The target is a phosphotyrosine protein phosphatase I domain-containing protein from Alteromonadales, and the sequence here may be just one domain of it.

Target sequence: MNILFLCTSNLNRCKTAEDHFAVKDPLRVYRSAGLSEKECKRNSTTLCSEELLEWADVVFVMEDEHVRRIEQYTGQRFLDKVINLNIPDVYQYGESALIEQLEKRRQAMQFEELFARIESQSSARAALRLFEVSATELAETYQSGSEELAVTFKPSLTEKQS

Starting minibinder, 66 residues: NAEIEELERIIKRAEELLEGAEQNLKMEEAKGNPENAELIARLKTQKSLAMRQRKKAKAEYEEAVQ

The predicted pose of the binder on its target:
Amino acid sequence: MNILFLCTSNLNRCKTAEDHFAVKDPLRVYRSAGLSEKECKRNSTTLCSEELLEWADVVFVMEDEHVRRIEQYTGQRFLDKVINLNIPDVYQYGESALIEQLEKRRQAMQFEELFARIESQSSARAALRLFEVSATELAETYQSGSEELAVTFKPSLTEKQS
Amino acid sequence: NAEIEELERIIKRAEELLEGAEQNLKMEEAKGNPENAELIARLKTQKSLAMRQRKKAKAEYEEAVQ
């Protein structure tokens, strides 16, 4: 199974995620890339390509702007396998606080269960789980920072609301 | 058949999620708050993804029942 992490420059967030999870989960393939041609050329990092998006079974991004960048570049072709981890651009490569945030997302989104579901189940079930994870993140972001959304999603495969 | 029953549950859940995404977008647009432009954009993307997920679930269901 092929996992892709994307950020702007492929320096800190997505590169840390690639290296961290490759060590913890050696049976799956982890890669990372950047979404800015300018930044990737300047830093000699890997630029994301349509081929790389096709290669991935799951694509993790760090911000909603990255989702819009993918849509701008390739339309809606790949968006159903994209999950926003919602990790701000305030960390250096390998920083323990960044690794802690990545581990919080892994636990909250249940990566192992999600990946096993993609490997063994129909694409509709995998896509539903991917959507539930993404929808929960959006609702939590806006509930804590501003007005409450009219509808909050209750994922069937994550912590229940009491 | 257990597979078909599970796909029916997936479709029902996908329809619930799409309805929620549509309602959130409609309610936020009705407020007319210019400070929420980024939220509106995120809700539009979320609605589009919910529609795609439902379409995929229905397509798999139809294939399974043939």

The site was largely helical, with hydrophobic target residues such as L128, F131 and L138 bordered by charged ones such as D80 and R125. The binder laid two helices across it. Each variant was built on the best design so far, called the template. All structures and outcomes here were predicted by a model, and none was measured.

## Variant 1: R13S/L49A/Q53H

When it came to R13S/L49A/Q53H, predicted binding got worse. Binder R13 had formed a salt bridge with target E132, while binder L49 and Q53 rested against target F131. The variant could not be placed reliably, but losing the charge pair and trimming the packing may both have hurt.

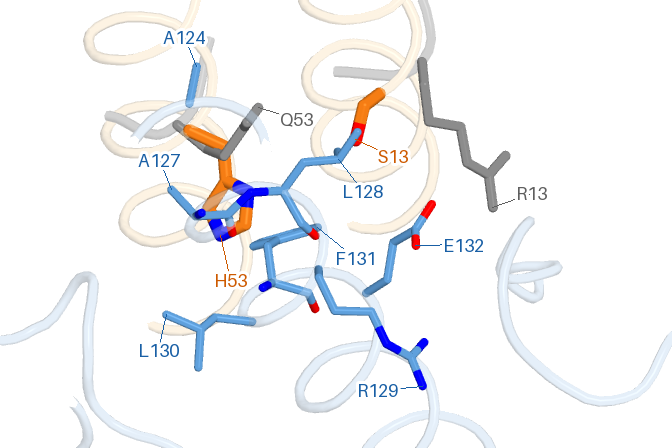
R13S and Q53H on the template's pose near target L128, F131 and E132, with old side chains gray, new ones orange and target residues blue. The close-ups each come from a single predicted structure, whose polar contacts are dashed; some don't hold up in repeat predictions, and the text doesn't count them.

## Variant 2: E38D/L49F

E38D/L49F left the binder about as potent as the template in the model, and was not kept. Binder position 38 went from marginal contact to nothing steady. In a different pose, the new phenylalanine still met target F131 but exchanged L79 for target loop residues including L149 and F153, perhaps an even trade.

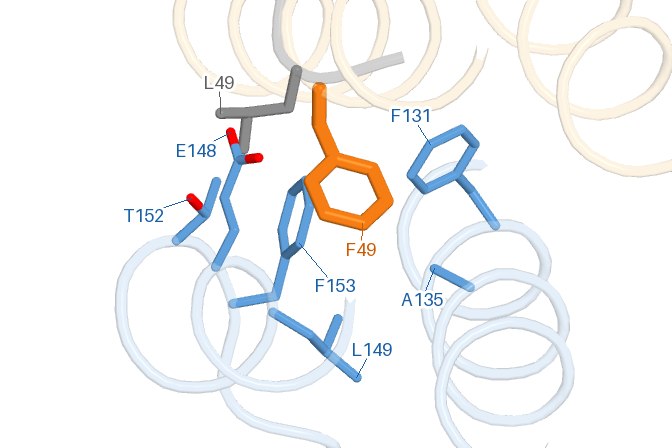
L49F in the new pose, beside target F131, L149 and F153.

## Variant 3: R52H/E60G

Once R52H/E60G was made, the predicted interaction was severely undermined. Binder R52 had hydrogen-bonded to the backbone of target Q76, and binder E60 to target S122, S123 and A124. No dependable pose emerged, but the shorter histidine and a glycine with no side chain probably could not keep those bonds.

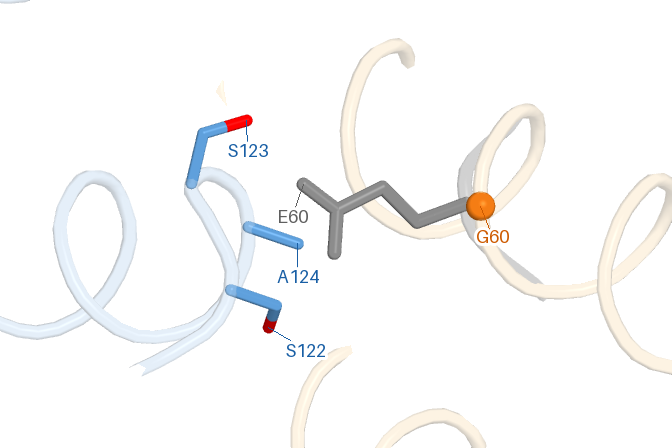
E60G on the template's pose, beside target S122, S123 and A124.

## Variant 4: A41L/A57S

The A41L/A57S variant was compared with the template, and its predicted binding was judged far better. On the binder's second helix, A41 had made no steady contact, whereas leucine reached target R105, A108 and M109. Binder position 57 only grazed target A124 either way.

Burying leucine against this helical patch is the likelier explanation, though the mutations were not tested apart. Elsewhere, binder E38 gained contact with target A108, and binder R42 lost its salt bridge to target D64. This variant became the template.

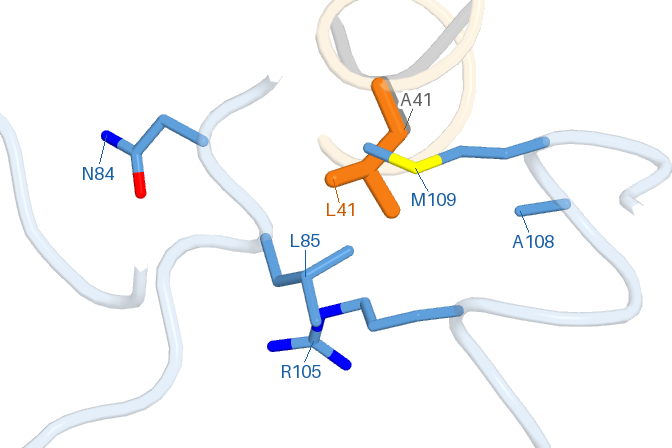
A41L in the new pose, with target R105, A108 and M109.

## Variant 5: K44Q/K47R/K56I

Against the template, K44Q/K47R/K56I roughly tied on predicted affinity and was not adopted. Binder Q44 gained a hydrogen bond to the backbone of target N84. Binder I56 gave up lysine's bond to target S122 and lay against Q121 and S123, so gain and loss may have cancelled. Binder position 47 stayed out of steady contact.

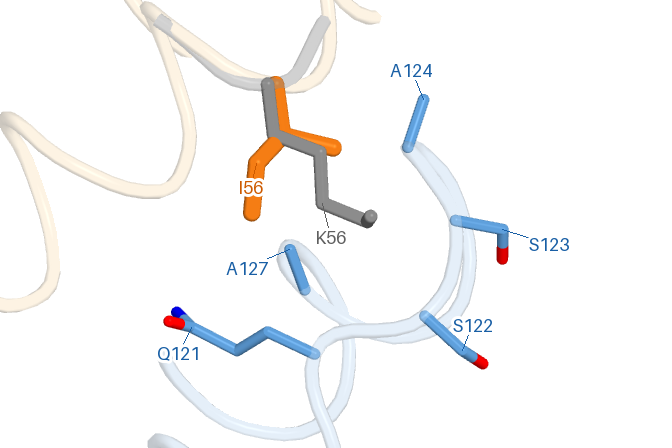
K56I beside target Q121, S122 and S123.

## Variant 6: E6R/L41E/A50Y

The model's output for E6R/L41E/A50Y was greatly impaired binding, with no trustworthy pose. Each mutation had a plausible cost. E6R put a positive charge where target R125 had had a salt-bridge partner, L41E put a carboxylate by nonpolar target A108 and M109, and A50Y may have crowded target F131.

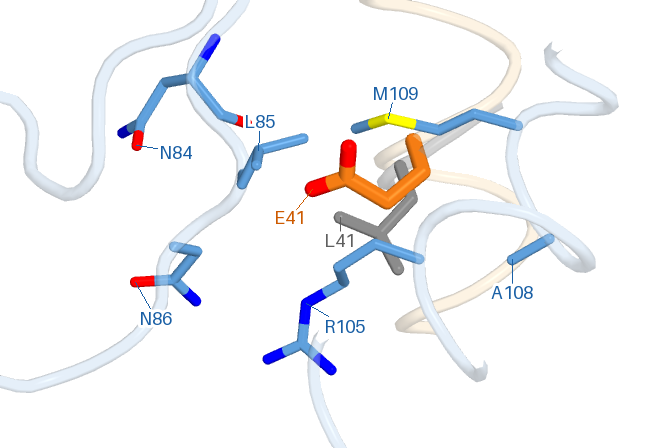
L41E on the template's pose, near target R105, A108 and M109.

## Variant 7: E16D/S48A/R52G

With E16D/S48A/R52G, predicted binding got far worse. Binder E16 had only brushed target F153, but binder S48 and R52 had both hydrogen-bonded to the backbone of target D80, with the arginine also reaching target D57 and I118. Removing those donors probably mattered, although the variant's placement was uncertain.

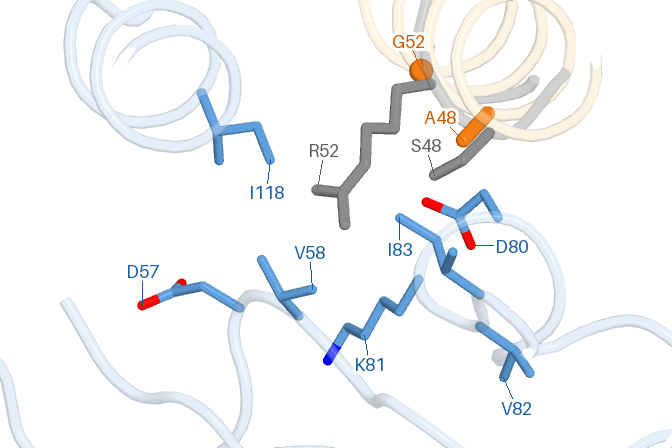
R52G and S48A on the template's pose, with target D57, D80, I83 and I118.

## Variant 8: L17D/Q46R

L17D/Q46R rendered the binder far less potent in the model and left its pose unresolved. Binder L17 had touched target L128, F131 and F153, and binder Q46 had touched target F131, A135 and L138. Both mutations brought charge to a greasy surface, where shedding water would likely be costly.

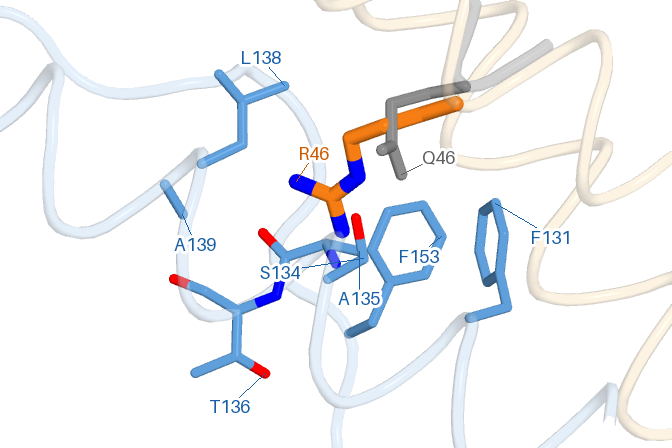
Q46R on the template's pose, near target F131, A135 and L138.

## Variant 9: L43W/M51L

Once L43W/M51L was in place, the modelled interaction was much weaker. At binder position 43, tryptophan met target L138, A139 and F153 instead of L149. Leucine at binder position 51 kept target D80 but lost L79. The bulky ring may have disturbed the fit, though the contacts do not clearly explain so large a drop.

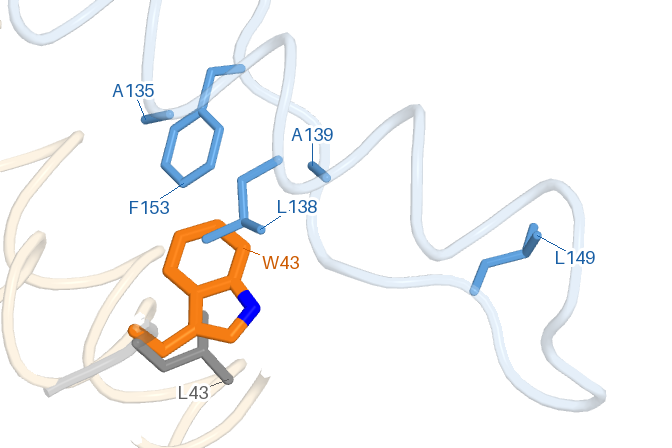
L43W among target L138, A139, L149 and F153.

## Variant 10: E16L/N36R/T45F

Set beside the template, E16L/N36R/T45F was judged far worse in computed binding. Binder position 16 remained peripheral, binder R36 bonded to the backbone of target E147, and binder F45 added target I83 to threonine's contacts with M109 and L114. However, binder R42 and S48 lost hydrogen bonds to target Q110 and D80, suggesting that the ring displaced its neighbours.

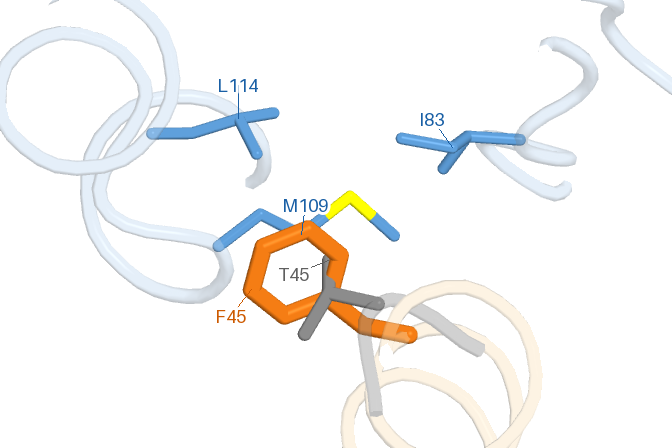
T45F with target I83, M109 and L114.

## Variant 11: K47R/Q53L/K56I

Against the template, K47R/Q53L/K56I won on predicted affinity, and all three mutations were carried forward. Binder L53 touched target A127 and L128 just as glutamine had, but with a side chain better matched to their nonpolar surface. Binder R47 made no steady contact, and I56 again met target Q121 and S123.

Variant 5 had shared K47R/K56I and only tied, which points toward Q53L. It also carried K44Q, however, so the comparison is imperfect.

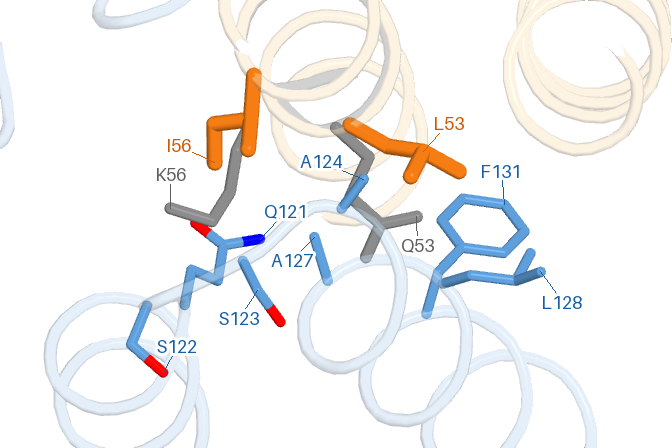
K56I and Q53L beside target Q121, S123, A127 and L128.

## Variant 12: L41H/E60L

For L41H/E60L, the model reported sharply impaired binding and no reliable placement. The more polar histidine probably suited target A108 and M109 less well than leucine had. At binder position 60, leucine could not reproduce glutamate's hydrogen bond to the backbone of target A124.

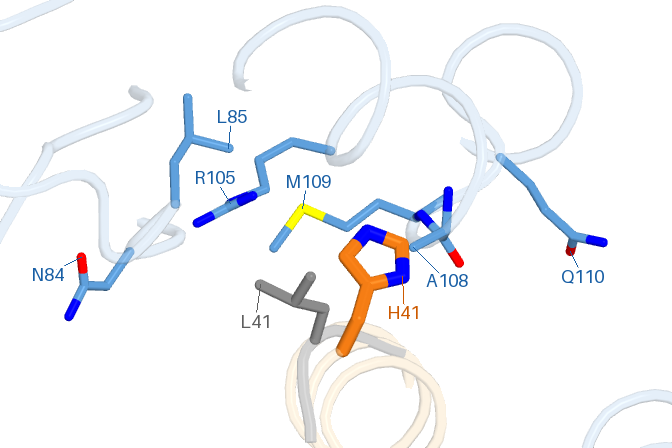
L41H on the template's pose, near target R105, A108 and M109.

## Variant 13: N24V/E28A/Q46I

As for N24V/E28A/Q46I, predicted binding got far worse, and the pose shifted. Binder V24 lost asparagine's packing against target V151, while E28A removed only faint contacts. Binder I46 touched target F131, S134 and F153 but lacked glutamine's hydrogen bond to S134, which may have helped align the helix.

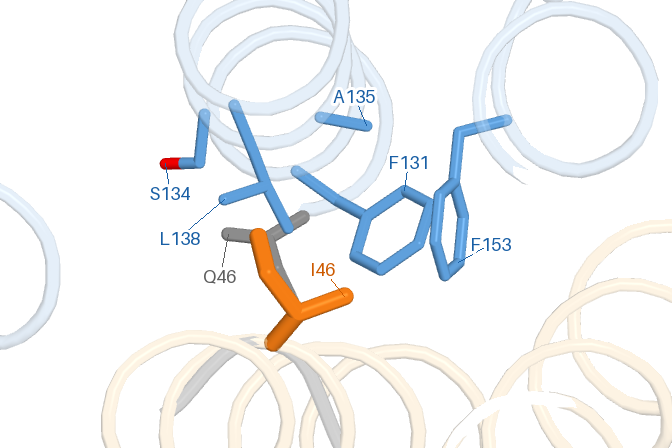
Q46I with target F131, S134, L138 and F153.

## Variant 14: L7W/L41G

L7W/L41G was predicted to make the binder far less potent. Binder W7 rested on target Q121 and A124, where leucine had hardly reached, but G41 lost hold of target R105, A108 and M109. The new packing apparently could not make up for vacating that patch.

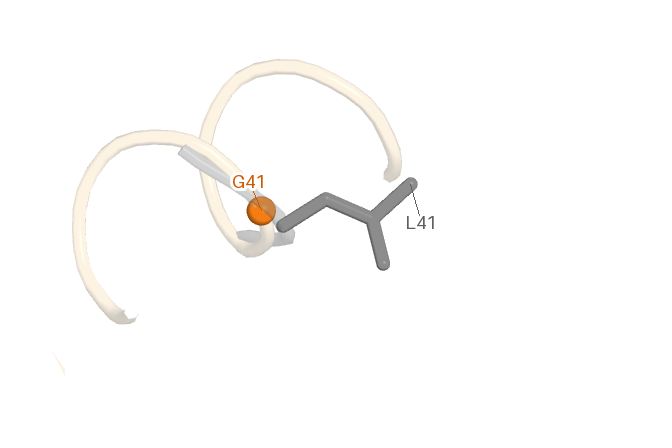
L41G, with the old binder laid onto the new pose.

## Variant 15: L41W/L49M/K55Q

With L41W/L49M/K55Q made, the computed interaction was badly undermined. The pose shifted, and binder W41 landed on target E18, V29, Y30 and R31, perhaps because it was too large for leucine's place. Binder M49 kept target F131 but lost L114, and K55Q removed a salt bridge to target D80.

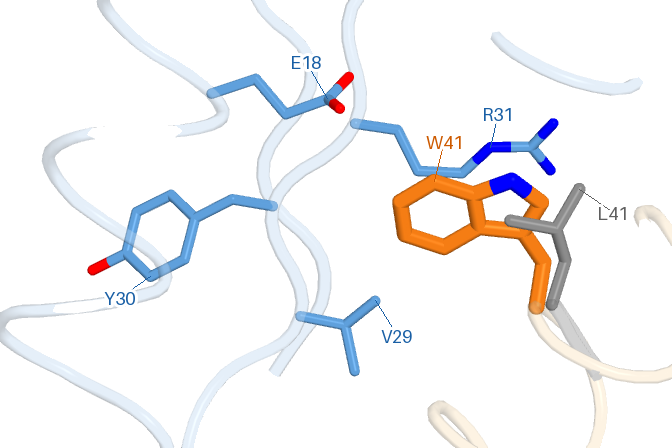
L41W in the new pose, with target E18, V29, Y30 and R31.

## Variant 16: E38D/T45G/M51F

The model weighed E38D/T45G/M51F against the template and judged its binding far worse. As the pose moved, binder position 38 left target A108, position 45 left target M109 and L114, and position 51 swapped target L79 and D80 for L27. Any of these losses along the second helix could have contributed.

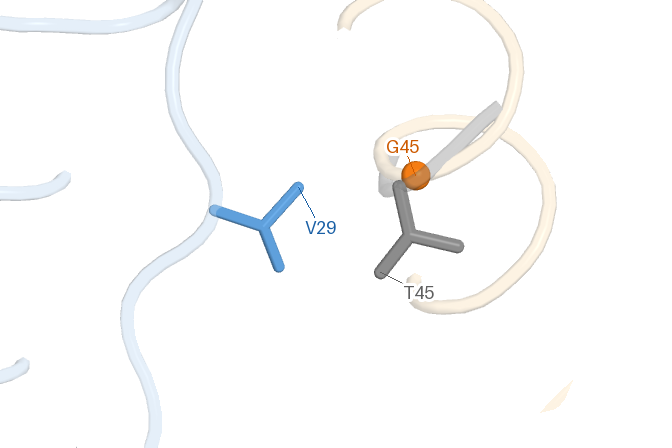
T45G in the new pose, near target V29.

## Variant 17: L41K/I56L

Against the template, L41K/I56L lost heavily on predicted affinity. In a shifted pose, binder K41 had no steady partner, and binder L56 met target S122 instead of Q121 and S123. Lysine was plausibly a poor match for the patch leucine had covered, which combined nonpolar surface with positively charged target R105.

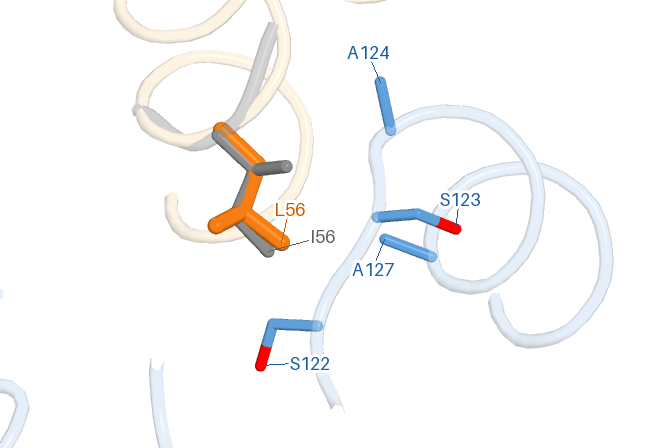
I56L in the new pose, beside target S122, S123 and A124.

## Variant 18: N24Q/E38L/R52K

The prediction for N24Q/E38L/R52K was greatly impaired binding. Binder N24 and E38 had rested on target V151 and A108, respectively, while binder R52 bridged the backbones of target D57 and D80. Lysine kept the charge but lacked arginine's forked array of donors. Without a credible pose, that remains only one possible cause.

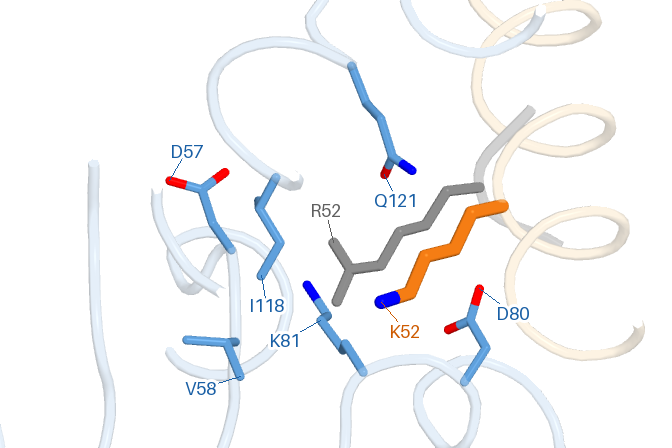
R52K with target D57, D80 and I118.

## What this target wants

The best design was variant 11, which carried A41L/K47R/Q53L/K56I/A57S and was predicted to bind far better than the start, with a confidently modelled interface.

Final sequence: NAEIEELERIIKRAEELLEGAEQNLKMEEAKGNPENAELILRLKTQRSLAMRLRKISKAEYEEAVQ

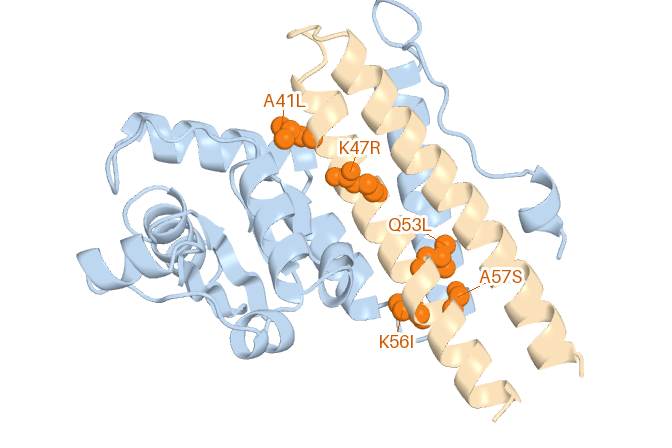
The final complex, with the target pale blue, the binder pale orange and side chains that differ from the start as orange spheres.

The predictions favored an interface carried mainly by the binder's second helix, although mutations always came in groups, so each position's role is inferred. Medium-sized hydrophobic side chains suited two spots: binder L41 against target R105, A108 and M109, and binder L53 against target A127 and L128. Binder L17, L49 and a small A50 covered target F131, while binder T45 and M51 extended the packing.

Around that core, the predictions favored keeping specific polar contacts: binder S48 and R52 to the backbone of target D80, binder Q46 to target S134, and binder E60 to the backbone of target A124. Binder E6 and K55 supplied salt bridges to target R125 and D80, respectively.

The changes to avoid, by these predictions, were stripping those bonds, adding charge beside target F131, and introducing large rings at binder positions 43, 45, 50 or 51. Binder position 41 gave the most consistent pattern: every variant that replaced its leucine, whether with a charged, polar, tiny or bulky residue, was predicted to bind far worse.